The target is an acylphosphatase from Bacillaceae.

Target sequence: MKRYHVEVHGNVQGVGFRQFTQSEAVKHNIHGWVRNKSNGVVEIEAEGTPQDMDHFLVAVQEGSPFSTVERLETSDLDSVDHNESFDVRF

Starting nanobody, numbered sequentially: EVQLVESGGGLVQPGRSLTLSCAASGFTISSRIVGWYRQAPGKQRELVAAIKRGDTGYADSVKGRFTISRDNAKNSIYLQMNSLRPEDTALYYCAITDPNRDHSSTWENKIYWGQGTQVTVSS

Predicted structure:
């Protein structure tokens, strides 16, 4: 299993990005959560198989139709807080 | 060297139409994320329309009035702008995104920009 903290930079808030991220996570069997940070960053914690994680992060890098994703910054996690789901957090 | 050249801007009356063109050279656009951005005086550059994974996206302010398209044979991107309004006045840029996937800790999108073409909508 892969477990990542991800920060998404760009014009990524107020553009349907969290709902897009949740939809992609379900598609790729990723568990975790996504939220908006006060500094304009979208924050993700994600857990999944290496292959599912790669497909998920490719989708996040491309972003929702009206977003502009500039970069993703990832770091490894020991655990991801979830209940077998991918939640939008506020 | 990647070059993007916009054309088709001008001064038009409200309610009229314009077609913007963007000719790309130095690499092909067929598999890339492509888009049109605009920057009005005193404002930040904003996304107007994009093509991603074969889907199109539009800013709410232009939805139903603007249409993005691409012609892979001519390596060109277009923006059809109908029912133009004074608030559409801006410098319009085309952009092409080239994703870079570093498998370490940072995945970046390199965005190539044109010089822009001015659209002015006024009586």

Every structure and binding effect below is computed, not measured.

The first round is Lys52→Phe in the binder's CDR2. The lysine hydrogen-bonds to the target backbone at Glu62, Ser64 and Ser67, and to the Ser67 side chain. Bearing this swap, the binder is predicted to bind far less strongly. No reliable pose emerges, probably because a phenyl ring cannot replace any of those bonds. The starting design stays the reference.

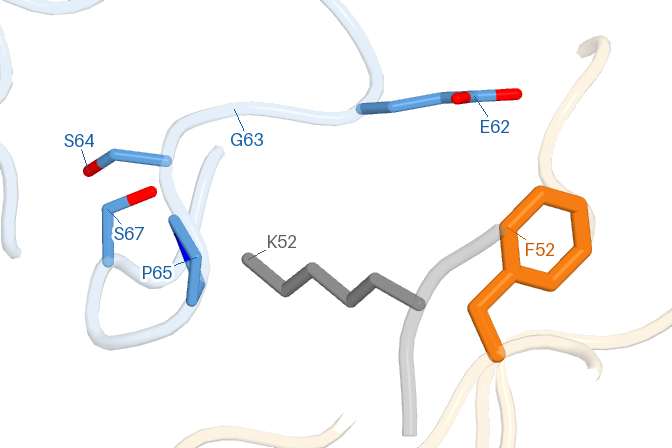
Lys52→Phe on the earlier pose, with the old side chain gray, the new one orange, and target residues including Glu62, Ser64 and Ser67 blue. Only one of the repeated predictions is pictured each time, with dashes for its possible hydrogen bonds; only those that persist from model to model count as bonds in the text.

Next is Asn109→Tyr in CDR3, where the asparagine hydrogen-bonds with target Gln61, Val69 and Glu70. Basically, the swap pushes predicted binding sharply downward. The binder's placement becomes uncertain, and the ring is likely too big for this polar niche.

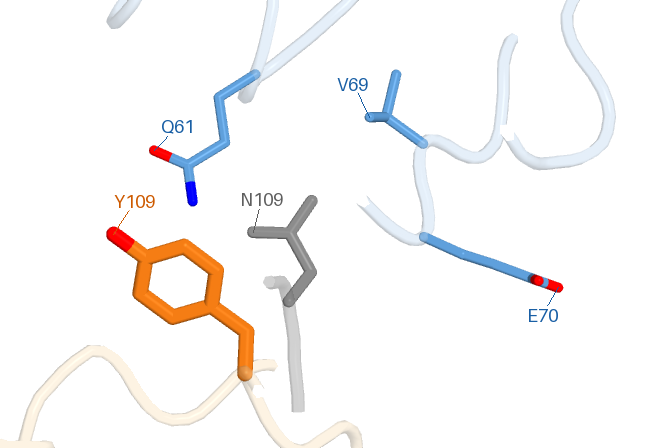
Asn109→Tyr on the earlier pose, beside target Gln61, Val69 and Glu70.

Thr106→Tyr changes a CDR3 residue that only grazes target Arg71, Leu72 and Glu73. Modelled in complex with the target, this variant is seemingly a stronger binder, and it becomes the reference. The ring lies against Arg71 and Glu73, plausibly covering strand surface that threonine hardly reaches. That apparently outweighs two lost contacts, from binder Asn100 to target Gln61 and from binder Glu108 to target Arg71.

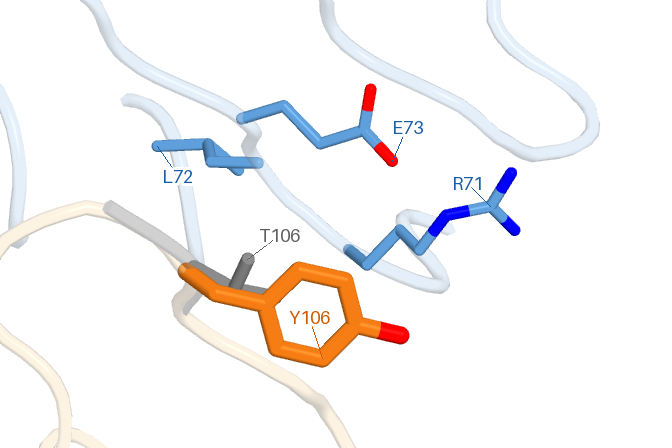
Thr106→Tyr with target Arg71, Leu72 and Glu73.

Next door comes Trp107→Leu. The tryptophan rests against target Leu57, Val58, Gln61 and Leu72, and pairs backbones with Leu72. With leucine here, the binder is expected to bind less strongly. Only the Leu72 contacts survive, so leucine seems too small to span from strand to helix. A new salt bridge from binder Arg101 to target Glu62 does not make up the difference.

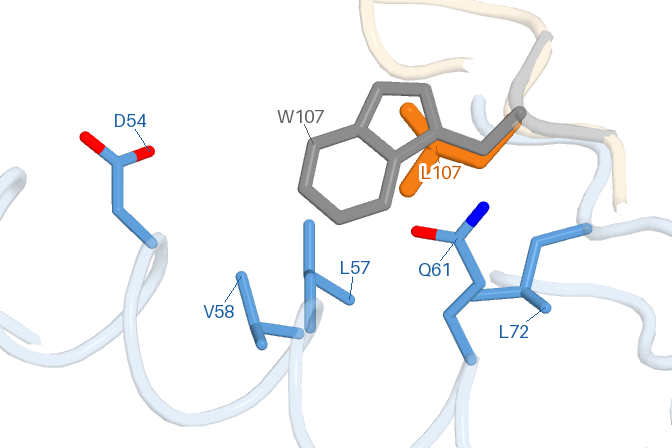
Trp107→Leu among target Leu57, Val58, Gln61 and Leu72.

Arg53→Tyr replaces a CDR2 arginine that leans on target Glu62 and forms a salt bridge with it. The swap sends computed binding steeply downward. Tyrosine still touches Glu62 and hydrogen-bonds to it, which suggests that a neutral partner is a poor substitute for a positive charge.

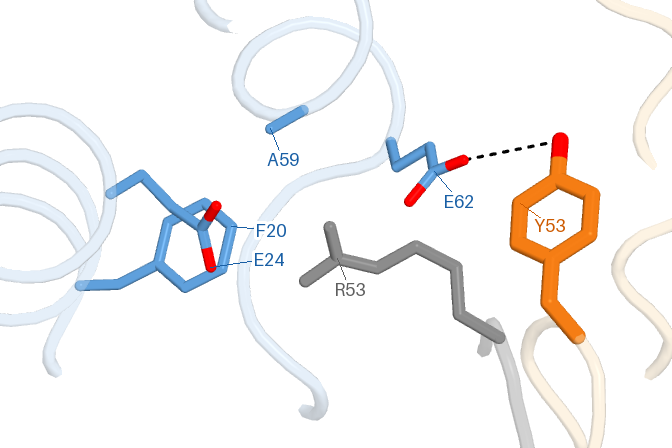
Arg53→Tyr near target Phe20, Glu24 and Glu62.

Tyr106→His alters the binder ring lying across target Arg71 and Glu73. The modelled variant looks like a much weaker binder. Histidine touches the same two residues, so the contacts don't explain the drop, though its smaller, more polar ring may cover them less well.

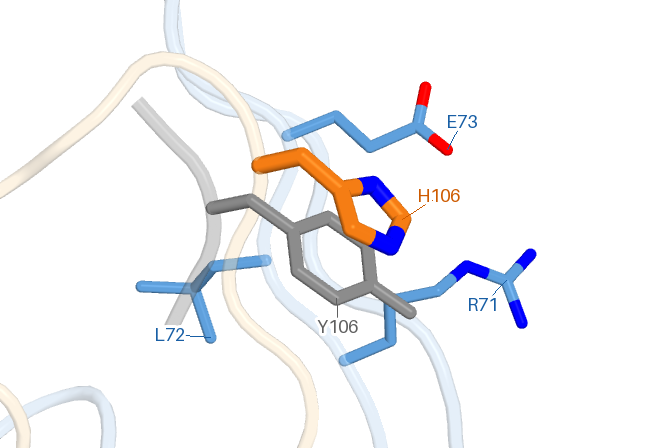
Tyr106→His with target Arg71, Leu72 and Glu73.

Arg101→Asp changes a CDR3 residue that sits against target Val58 and Gln61 and hydrogen-bonds to the latter. Carrying aspartate, the binder is predicted to hold the target far less strongly. There is no dependable pose. Aspartate probably lacks the reach, and it may be repelled by nearby target Glu62.

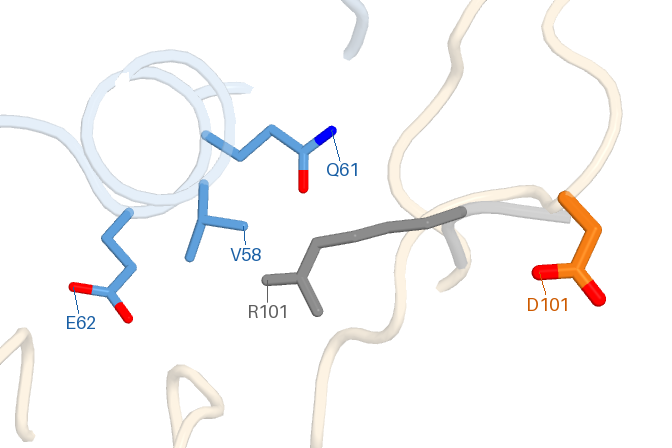
Arg101→Asp beside target Val58, Gln61 and Glu62.

Asn109→Lys returns to the binder asparagine nestled among target Gln61, Val69 and Glu70. Basically, this pushes predicted binding a long way down. The complex cannot be placed with confidence. An amide both donates and accepts hydrogen bonds at short range, and a long, donor-only lysine is probably a poor match.

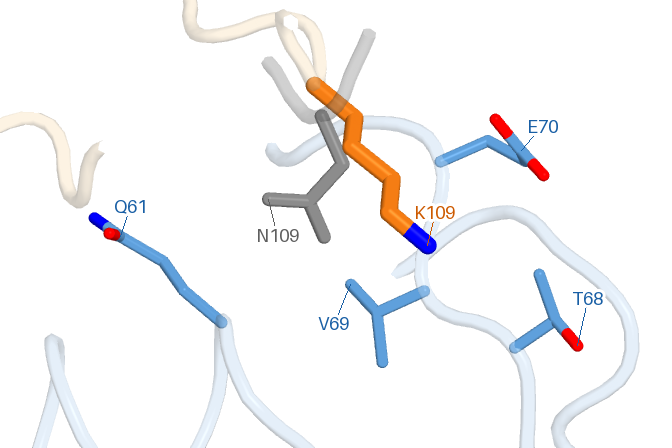
Asn109→Lys with target Gln61, Thr68, Val69 and Glu70.

Asn109→Ser puts a smaller side chain into that same hydrogen-bond network. In the modelled complex, it is seemingly a weaker binder, though the loss is milder than with tyrosine or lysine. Serine keeps bonds to the target's Gln61 side chain and the Val69 and Glu70 backbone, but loses the Gln61 backbone bond and the close packing. It appears to fit without filling the site.

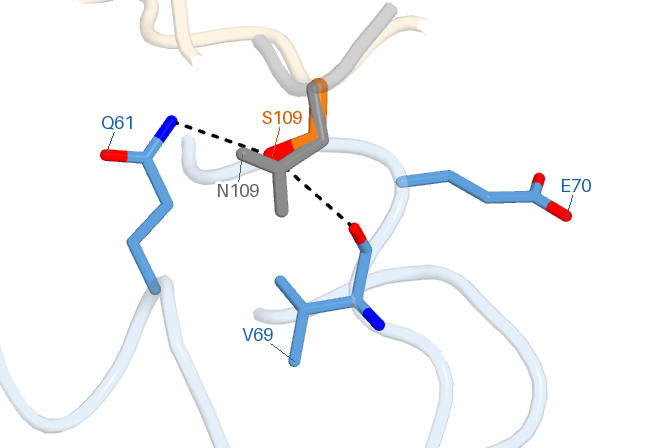
Asn109→Ser with target Gln61, Val69 and Glu70.

Gly57→Asn/Ser104→Arg changes two loops at once. Gly57 in CDR2 skims target Pro65 and Phe66, while Ser104 in CDR3 just reaches target Thr74. Bearing both swaps, the binder is expected to bind far less strongly. No trustworthy pose results. Either larger residue might crowd the interface, but this round cannot separate them.

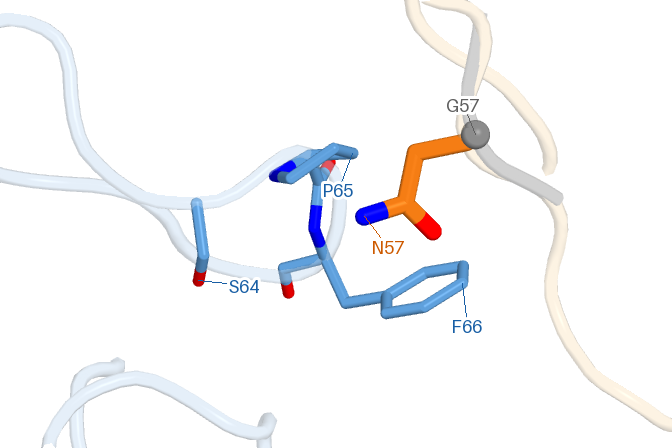
Gly57→Asn on the earlier pose, near target Ser64, Pro65 and Phe66.

Asp55→Gly/Tyr58→Leu lies wholly within CDR2. The aspartate has no consistent target contact, and the tyrosine brushes target Phe66. Together the swaps push predicted binding upward, and both join Tyr106 in the reference. Gly55 now grazes target Pro65 and Leu58 still only brushes Phe66, so the contacts explain little. A change in loop shape is possible, but neither swap can be credited alone.

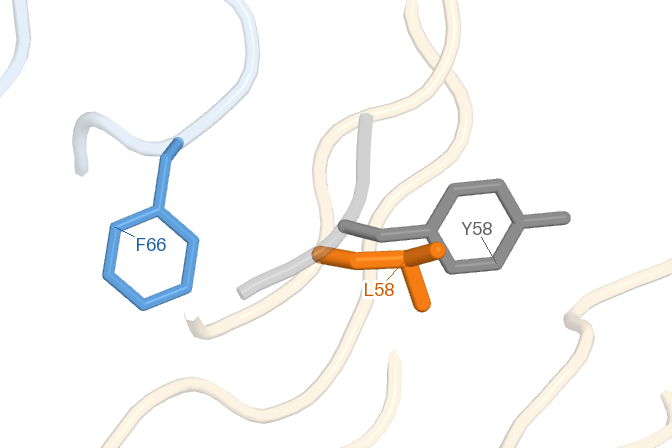
Tyr58→Leu beside target Phe66.

Trp107→Arg replaces the binder's indole against target Leu57, Val58, Gln61 and Leu72. This variant models as a weaker binder. Arginine gains a salt bridge to target Asp54 but loses Val58. Binder Arg101 and Glu108 also give up contacts with target Gln61, while binder Asn100 gains one. The charge pair apparently cannot repay the loss of a broad hydrophobic face.

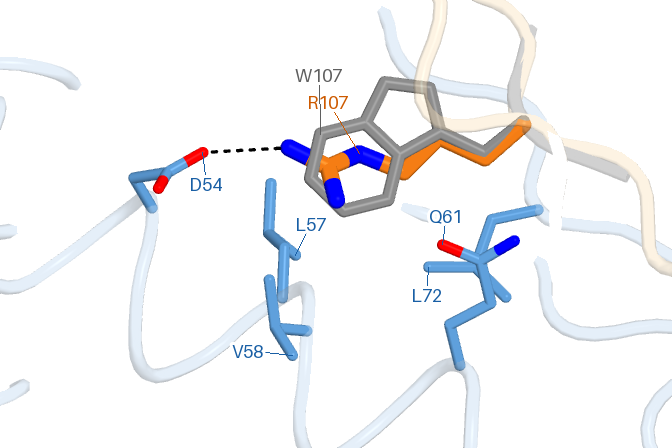
Trp107→Arg among target Asp54, Leu57, Val58, Gln61 and Leu72.

Tyr106→Asn exchanges the binder's ring on target Arg71 and Glu73 for a short amide. With this swap, the binder is predicted to bind much less strongly. Its pose is uncertain, but the result fits the threonine and histidine results in suggesting that a large aromatic surface matters here.

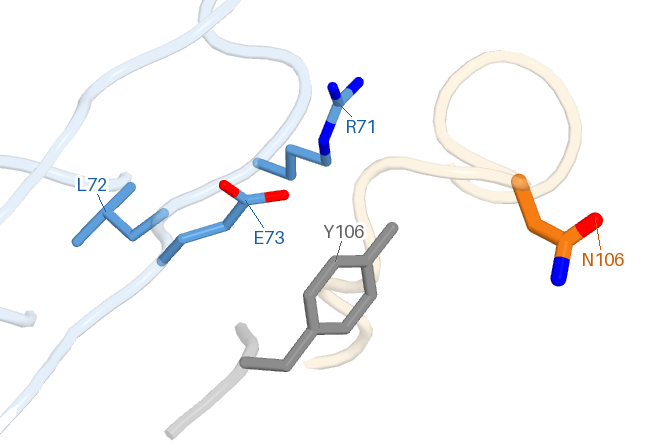
Tyr106→Asn on the earlier pose, with target Arg71, Leu72 and Glu73.

Gly54→Ser adds a side chain at a CDR2 position with no lasting target contact. Basically, it moves computed binding upward, and the serine is carried into the reference. It touches target Phe20 and hydrogen-bonds to the backbone of target Gly63. A small hydroxyl side chain seems well suited to picking up this polar partner without crowding it.

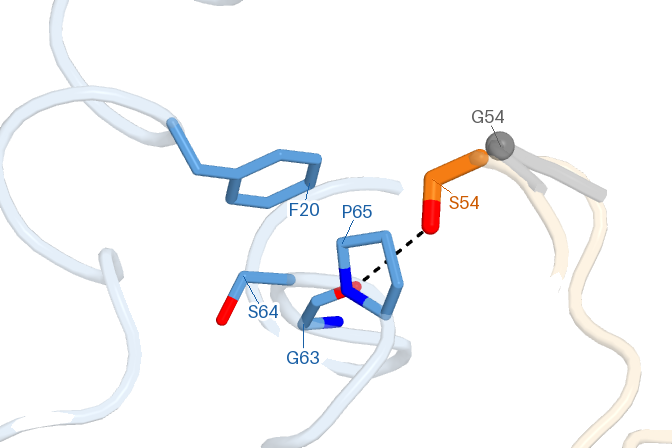
Gly54→Ser near target Phe20, Gly63, Ser64 and Pro65.

Trp107→Arg comes up again on the updated reference, where the tryptophan still spans target Leu57, Val58, Gln61 and Leu72. Modelled with the target, the variant is again seemingly weaker. The salt bridge to target Asp54 returns and Val58 is again lost, while binder Arg101 and Asn109 stop packing against Gln61. This supports the idea that shape matters more here than charge.

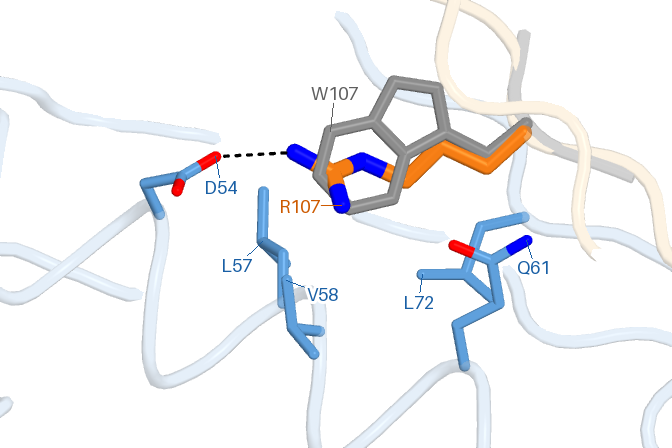
Trp107→Arg with target Asp54, Leu57, Val58, Gln61 and Leu72.

Ala50→Met lengthens a CDR2 residue in glancing contact with target Pro65. Bearing methionine, the binder is expected to bind less strongly. The contact stays marginal and offers no explanation, although the extra bulk might disturb neighbouring binder residues.

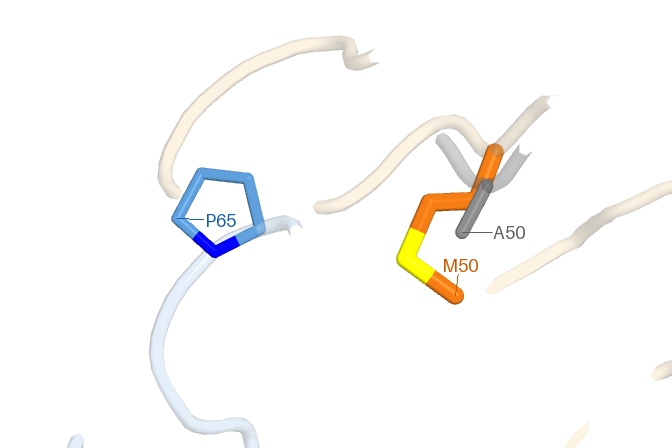
Ala50→Met beside target Pro65.

Lys52→His/Trp107→Tyr changes both the lysine bonded to target Glu62, Ser64 and Ser67 and the tryptophan lying between the target's helix and Leu72. The pair drives predicted binding far downward. Histidine keeps the backbone bonds to Glu62 and Ser64 but loses both bonds to Ser67, and tyrosine keeps the tryptophan's partners except target Val58. Each replacement seems to lack reach, but their shares of the loss are unknown.

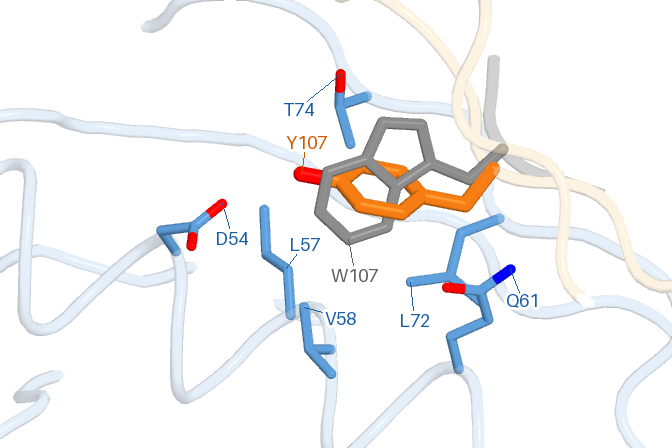
Trp107→Tyr among target Leu57, Val58, Gln61 and Leu72.

The best design overall carries Gly54→Ser/Asp55→Gly/Tyr58→Leu/Thr106→Tyr. It is predicted to bind far better than the start, with a confidently modelled interface.

Final sequence: EVQLVESGGGLVQPGRSLTLSCAASGFTISSRIVGWYRQAPGKQRELVAAIKRSGTGLADSVKGRFTISRDNAKNSIYLQMNSLRPEDTALYYCAITDPNRDHSSYWENKIYWGQGTQVTVSS

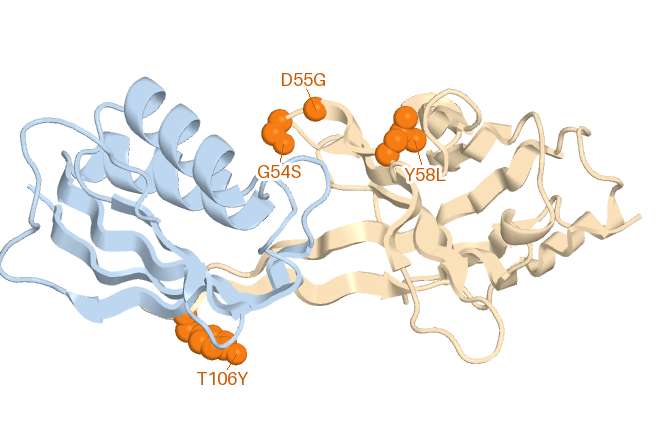
The whole final complex, with the target pale blue, the binder pale orange and the changed side chains as orange spheres.

For this target, the predictions favor a CDR3 that pairs its backbone with the target strand at Glu70, Leu72 and Thr74 and presents two large aromatics. Binder Tyr106 covers target Arg71 and Glu73, while binder Trp107 reaches from target Leu72 to Leu57, Val58 and Gln61. Around that Gln61, they favor a compact amide at binder position 109 and a long arginine at 101.

In CDR2, they favor Lys52 as a hydrogen-bond donor to the target's Glu62 to Ser67 stretch, a small hydroxyl at 54, and Gly55 with Leu58 as a pair. Binder Arg53 is preferred over tyrosine, although its salt bridge is not among the final model's contacts. Binder Ile33, Tyr37, Leu47 and Ala59 also touch the target, but go untested.

The predictions argue against shrinking either CDR3 aromatic, putting rings at binder positions 52 or 53, making 101 acidic, resizing 109, or adding bulk at 50 or at 57 and 104 together. Even a new salt bridge at 107 is not expected to be worth the packing it costs.